A phenylalanine, its aromatic ring set among the small alanines and the leucine of one helix, is the landmark of this site on the HopJ type III effector protein. Our binder is a 63-residue minibinder. All structures here are computed, and every effect on binding comes from calculation rather than experiment.

Target sequence: MSNLNDFLARLHSGQHLFADTLAFIADGYDYQQSAFSNGPVENAAGQNEGSCKTLGLALLEGFSLEDTLLAFGEHYRAVLATPQGSDHGNIRALMNTGLAGVRFERQSLQRKA

Starting binder: MSKEEKERAMRILRRAIRILRRRQSRVRARDRRERPKGEKSEEGEILDAIVLTLQIMLDTLNV

Modelled complex:
Amino acid sequence: MSNLNDFLARLHSGQHLFADTLAFIADGYDYQQSAFSNGPVENAAGQNEGSCKTLGLALLEGFSLEDTLLAFGEHYRAVLATPQGSDHGNIRALMNTGLAGVRFERQSLQRKA
Amino acid sequence: MSKEEKERAMRILRRAIRILRRRQSRVRARDRRERPKGEKSEEGEILDAIVLTLQIMLDTLNV
């Protein structure tokens, strides 16, 4: 729990890297693949696993939309720099339909004991 | 990186991770049998670090 608060605080540094989020997840959670939908974006199990992990973390731990977007690190910043782009479809969908638009077939993350 | 280069990199990473995770599983089981609780062998430490690094690389490409 204290590690989560430190992680969330670091998101706002402007220097957070997506690898930092993935390392945090690997340290504290057990992962399983899941299909998930995110607004209009459909993701089969095994597709877009960086998004699967990050969105799974956000739903499990109750992140705000802002913190979830910041957890994508440099990828979120790249999306902001290219508002007319079509890459990073899950980040762009998240910006449009929020966490309420995200549905998992099964829970992708469980906290380690 | 082109789309084709990215897809090739992802295929290579997935295969490498699959192979290394098999070895990692065996080494973790051996370490649990033969070492004090929670202690990793040098091979176990190296495999854990390599697999983690490769998985992060794959997931970074796969957002």
């Amino acid at each position: 729990m204290s590690n989560l608060n430190d992680f969330l605080a670091r998101l706002h540094s402007g220097q957070h890297l997506f690898a930092d989020t993935l390392a945090f997840i690997a340290d504290g959670y057990d992962y399983q693949q899941s299909a998930f939908s995110n607004g209009p974006v459909e993701n089969a199990a095994g597709q877009n696993e960086g998004s699967c992990k990050t969105l799974g973390l956000a739903l499990l731990e109750g992140f705000s939309l802002e913190d979830t977007l910041l957890a994508f690190g440099e990828h979120y910043r790249a999306v902001l720099a290219t508002p007319q782009g079509s890459d990073h479809g899950n980040i762009r969908a998240l910006m449009n339909t929020g966490l309420a638009g995200v549905r998992f077939e099964r829970q992708s993350l469980q906290r380690k004991a | 990186m082109s789309k084709e280069e990215k897809e090739r990199a992802m295929r290579i990473l997935r295969r490498a991770i699959r192979i290394l995770r098999r070895r990692q599983s065996r080494v973790r089981a051996r370490d649990r049998r033969e070492r004090p609780k929670g202690e990793k062998s040098e091979e176990g430490e190296i495999l854990d670090a390599i697999v983690l690094t490769l998985q992060i690389m794959l997931d970074t490409l796969n957002v």

At the outset, the binder's second helix lays Ile56 against target Ala19, Leu22 and Ala23, while binder Asp59 forms a salt bridge with target Lys53. In the binder's tail, Asn62 hydrogen-bonds to the target backbone from Asn48 to Gly50, and Val63 rests against target Phe18, Phe72, His75 and Ile91. Each variant is built from the best design so far, the incumbent, and compared with it.

## Variant 1: position 18

Binding after changing arginine 18 to lysine is predicted to be on par with that of the incumbent. Neither side chain, in the binder's first helix, makes lasting contact with the target, and the positive charge is conserved. The starting design stays.

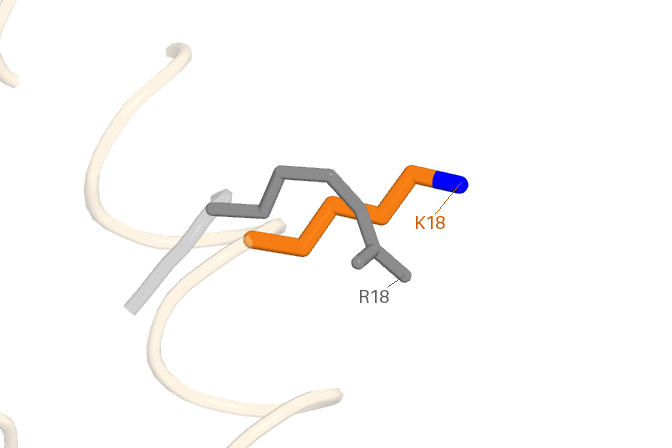
Arginine 18 to lysine, with the old side chain in gray and the new in orange; target residues, blue in these close-ups, are too distant to appear. The close-ups each come from a single predicted structure, whose polar contacts are dashed; the text follows the consensus of the predictions, so the two can differ.

## Variant 2: position 59

As a result of changing aspartate 59 to glutamate, predicted affinity decreases. Asp59 lies against target Leu22 and Gly50, pairing with Lys53 despite the like charge of nearby Glu49. Glutamate yields no reliable model of the complex. Since it keeps the charge and adds a methylene, we infer that reach matters here. Aspartate stays.

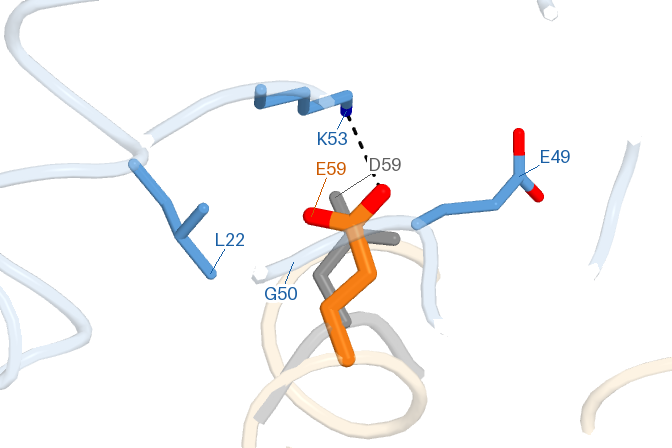
Aspartate 59 to glutamate, beside target Leu22, Glu49, Gly50 and Lys53.

## Variant 3: positions 59 and 62

If we change aspartate 59 to glutamate and asparagine 62 to glutamine, we expect looser binding. Both side chains grow longer, which could disturb the salt bridge to target Lys53 and the hydrogen bond to the Asn48 backbone, but the binder cannot be placed with confidence. Glu59 is unfavorable alone, so we learn little about Gln62. Neither is kept.

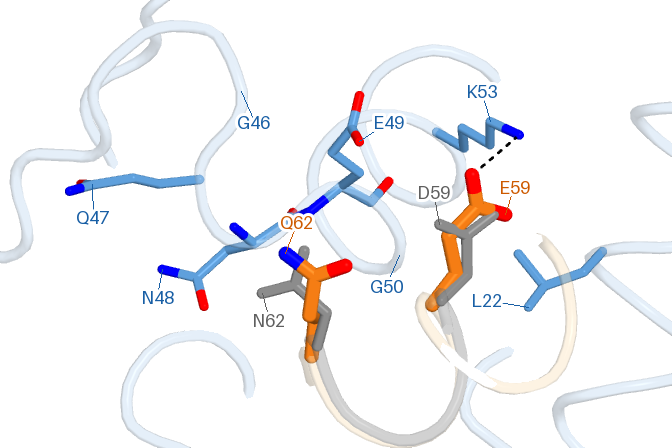
Aspartate 59 to glutamate and asparagine 62 to glutamine, near target Leu22, Asn48, Glu49 and Lys53.

## Variant 4: positions 62 and 63

With asparagine 62 changed to arginine and valine 63 to asparagine, affinity is estimated to be lower than the incumbent's. No dependable pose emerges. A long cation may fit poorly beside target Asn48, and a polar amide may suit Phe18 and Phe72 less than valine does. Either could be responsible, and both are dropped.

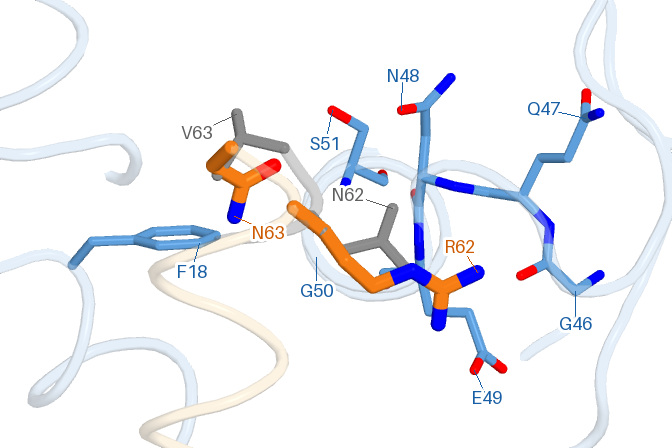
Asparagine 62 to arginine and valine 63 to asparagine, overlaid on the earlier pose near target Phe18, Asn48 and Glu49.

## Variant 5: positions 55 and 59

With glutamine 55 changed to leucine and aspartate 59 to alanine, binding is predicted to be reduced. Gln55 only grazes target Lys53, whereas Asp59 forms a salt bridge that alanine cannot. That loss is a plausible cause, though the pose is uncertain and Leu55 may contribute. The incumbent stands.

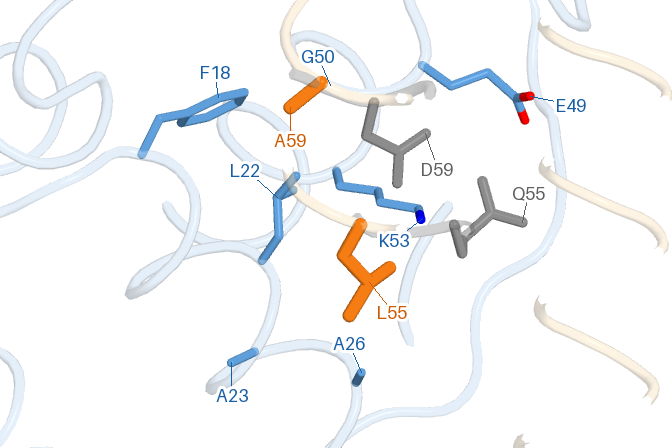
Glutamine 55 to leucine and aspartate 59 to alanine, near target Leu22, Ala26, Glu49 and Lys53.

## Variant 6: positions 62 and 63

The variant changing asparagine 62 to serine and valine 63 to isoleucine is predicted to be strongly affinity-enhancing. Ser62 hydrogen-bonds to target Asn48, giving up the backbone pairing with Glu49 and Gly50. Ile63 retains valine's packing partners, and its backbone gains hydrogen bonds to target Ser51 and Asn90. The tail may be better seated, although we cannot divide the credit. This becomes the incumbent.

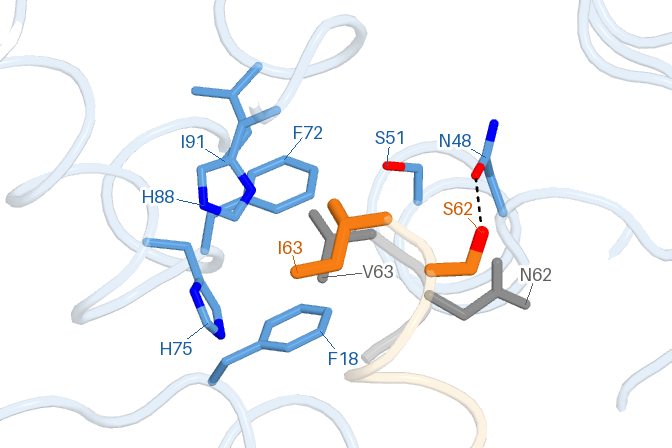
Asparagine 62 to serine and valine 63 to isoleucine, among target Phe18, Asn48, Ser51, Phe72, His75 and Ile91.

## Variant 7: positions 56 and 60

Binding after changing isoleucine 56 to valine and threonine 60 to valine is computed to be far worse than the incumbent's. Ile56 covers target Ala19, Leu22 and Ala23, while Thr60 brushes Phe18, Leu22 and His75. The substitutions remove a methyl group at 56 and replace the hydroxyl at 60, and no trustworthy pose shows which matters. Both are discarded.

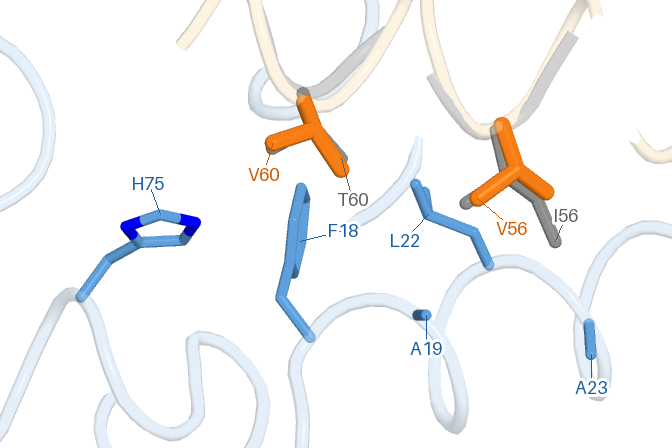
Isoleucine 56 to valine and threonine 60 to valine, facing target Phe18, Ala19, Leu22, Ala23 and His75.

## Variant 8: positions 59 and 63

As a result of changing aspartate 59 to isoleucine and isoleucine 63 to glutamine, modelled affinity falls sharply. The binding mode is unresolved, but the chemistry suggests mismatches: a hydrocarbon replaces the partner of target Lys53, and an amide replaces the hydrocarbon against Phe18 and Phe72. Neither is carried forward.

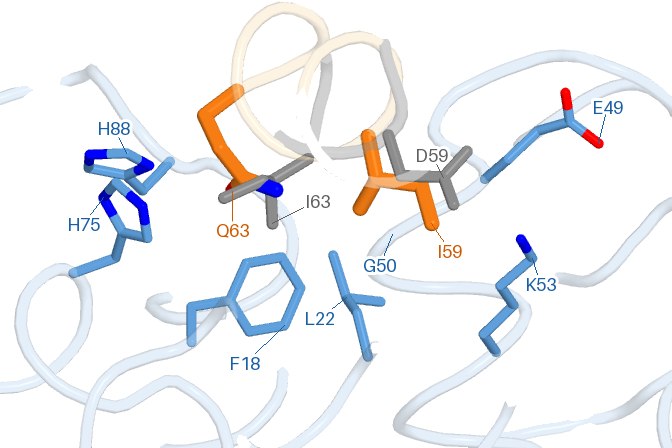
Aspartate 59 to isoleucine and isoleucine 63 to glutamine, overlaid on the earlier pose near target Phe18, Leu22, Lys53 and His75.

## Variant 9: positions 62 and 63

If we change serine 62 to aspartate and isoleucine 63 to valine, we expect tighter binding. Asp62 hydrogen-bonds to the backbone of target Asn48 and Glu49 and restores the main-chain pairing with Glu49 and Gly50. Val63 packs against Phe18, Phe72 and His75, without isoleucine's Ile91 contact or backbone bonds. Binder Thr60 regains a backbone hydrogen bond to His75.

This new incumbent differs from the starting design only by aspartate in place of asparagine at 62, which isolates the gain over the start. A carboxylate probably accepts hydrogen bonds from backbone NH groups well enough to outweigh repulsion from Glu49.

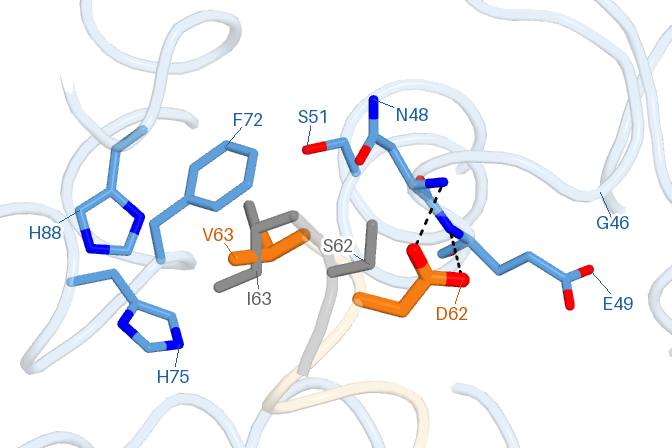
Serine 62 to aspartate and isoleucine 63 to valine, near target Asn48, Glu49, Phe72 and His75.

## Variant 10: positions 52 and 56

With leucine 52 changed to methionine and isoleucine 56 to valine, affinity is estimated to be far below the incumbent's. Leu52 makes only glancing contact with target Ala26, so suspicion falls on shortening the well-packed Ile56. Without a credible pose or a single substitution, this remains an inference. Neither is kept.

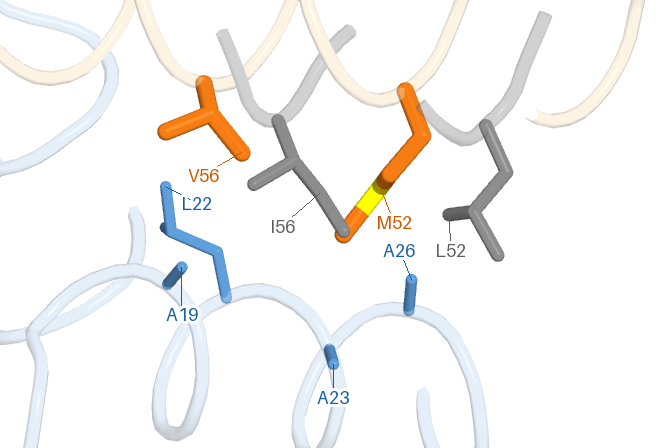
Leucine 52 to methionine and isoleucine 56 to valine, opposite target Ala19, Leu22, Ala23 and Ala26.

## Variant 11: positions 52 and 56

With leucine 52 changed to phenylalanine and isoleucine 56 to valine, predicted binding is greatly reduced. Phe52 spreads over target Leu22, Ala23 and Ala26, while Val56 holds Ala19 and Leu22 but loses Ala23. Farther along the binder, Val63 picks up target Gly50, but Thr60 loses its contacts with Phe18 and His75, and Asp62 its main-chain bond to Glu49. New packing at one end of the helix seems to unsettle the other. The incumbent remains.

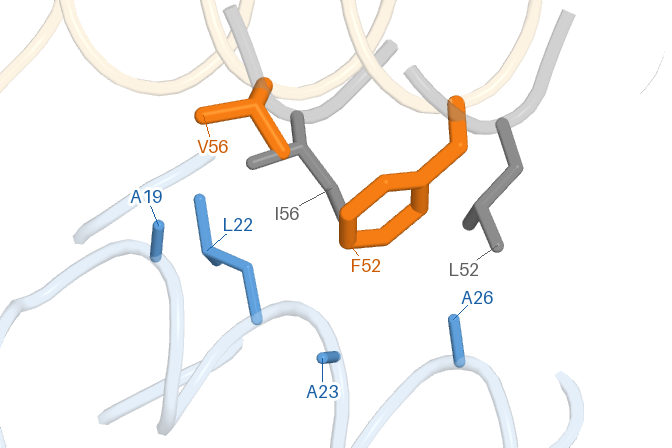
Leucine 52 to phenylalanine and isoleucine 56 to valine, against target Ala19, Leu22, Ala23 and Ala26.

## Variant 12: position 55

The variant changing glutamine 55 to tyrosine is predicted to be strongly affinity-lowering. Glutamine's faint contact with target Lys53 does not explain so large an effect. The ring might crowd the neighboring salt bridge, but there is no reliable pose to check. Gln55 stays.

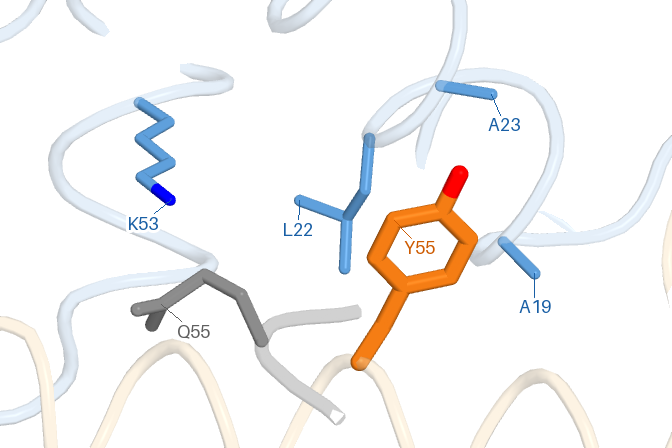
Glutamine 55 to tyrosine, near target Ala19, Leu22, Ala23 and Lys53.

## Variant 13: position 63

Binding after changing valine 63 to serine is modelled as worse than the incumbent's. Serine touches target Phe18 and Gly50 and hydrogen-bonds to His75, but gives up valine's packing on Phe72 and His75. The hydrogen bond apparently cannot repay the lost nonpolar contact, so valine is retained.

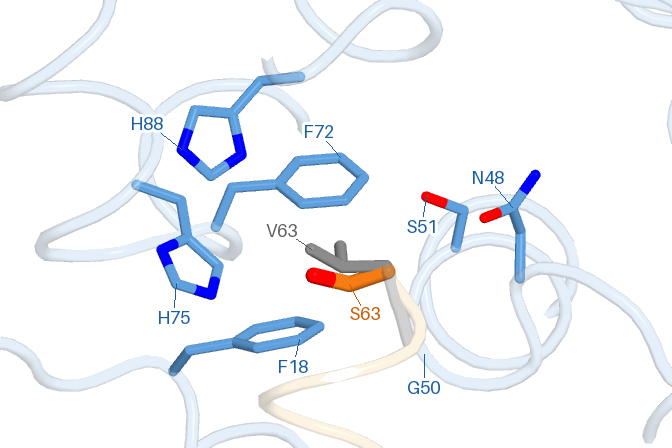
Valine 63 to serine, among target Phe18, Gly50, Phe72 and His75.

## Variant 14: positions 59 and 63

As a result of changing aspartate 59 to isoleucine and valine 63 to leucine, computed affinity drops steeply. Isoleucine cannot pair with target Lys53, and leucine brings a different shape to Phe18, Phe72 and His75. The placement is too uncertain to separate these effects, and both substitutions are set aside.

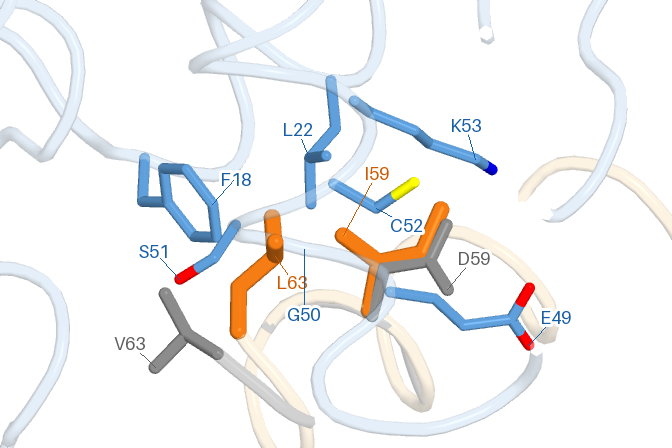
Aspartate 59 to isoleucine and valine 63 to leucine, overlaid on the earlier pose near target Phe18, Leu22, Glu49 and Lys53.

## Variant 15: position 52

If we change leucine 52 to arginine, we expect tighter binding. Where leucine merely skims target Ala26, arginine reaches Asp27 and forms a salt bridge. This edge of the site seems to reward complementary charge more than hydrophobic bulk. Arg52 joins the incumbent.

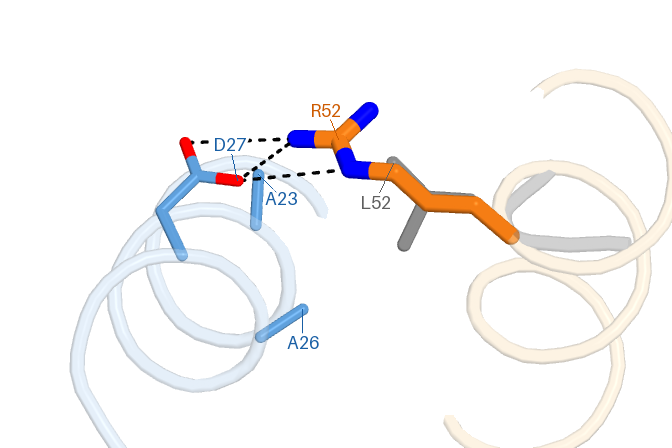
Leucine 52 to arginine, beside target Ala23, Ala26 and Asp27.

## Variant 16: positions 52 and 63

With arginine 52 changed to phenylalanine and valine 63 to leucine, affinity is estimated to be far lower than the incumbent's. Phe52 trades the salt bridge with target Asp27 for packing on Ala23. Leu63 keeps valine's partners, adds Gly50, His88 and Ile91, and pairs its backbone with Gly89 and Asn90.

Binder Asp59 also gains contact with target Gly50, but Ile56 loses Ala23, Thr60 its bond to His75, and Asp62 its bond to the Asn48 backbone. Richer contacts at one residue may thus come at the expense of the rest. Neither substitution survives.

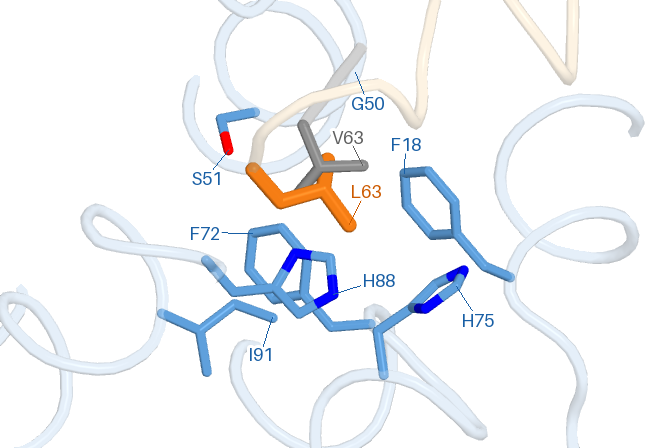
Valine 63 to leucine, surrounded by target Phe18, Gly50, Phe72, His75, His88 and Ile91.

## Variant 17: positions 36 and 60

With proline 36 changed to lysine and threonine 60 to tryptophan, binding is predicted to be enhanced. Position 36, in a binder loop, has no persistent target contact before or after. Trp60 preserves threonine's packing on target Phe18 and backbone bond to His75, while adding packing on Glu74 and His75 and a hydrogen bond to Glu74. The broad indole is the likelier source of the gain, though it is never tested alone. Both substitutions are kept.

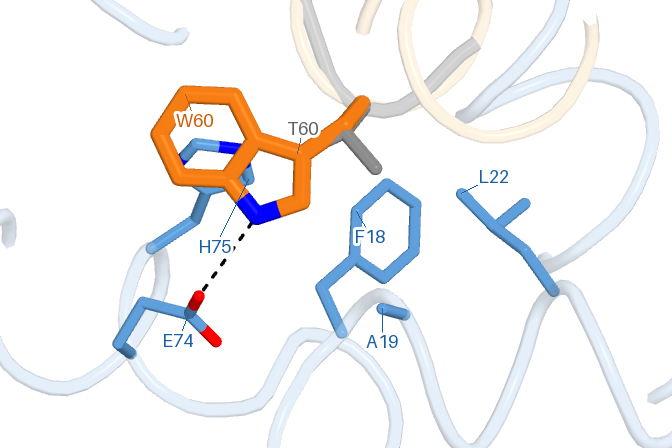
Threonine 60 to tryptophan, beside target Phe18, Glu74 and His75.

## What the target asks of a binder

Variant 17 is the best design overall, with a confidently modelled interface and predicted binding far better than the start's. It carries Lys36, Arg52, Trp60 and Asp62.

Final binder: MSKEEKERAMRILRRAIRILRRRQSRVRARDRRERKKGEKSEEGEILDAIVRTLQIMLDWLDV

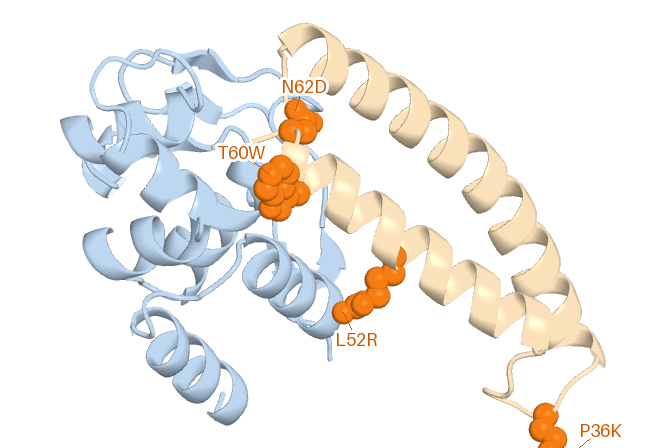
The final complex, with the target in pale blue, the binder in pale orange and side chains that differ from the start as orange spheres.

Along the binder's second helix, the predictions favor arginine at 52 to meet target Asp27, isoleucine at 56 to cover Ala19, Leu22 and Ala23, and aspartate at 59 to pair with Lys53. At 60, they appear to favor tryptophan against Phe18, Glu74 and His75. In the tail, they favor aspartate at 62 for the backbone of target Asn48 and Glu49, and valine or isoleucine at 63 against Phe18, Phe72 and His75.

They argue against lengthening Asp59, placing tyrosine at 55 or making 63 polar. Phenylalanine at 52, valine at 56, uncharged residues at 59 and leucine at 63 also fare poorly, though each is seen only alongside another substitution.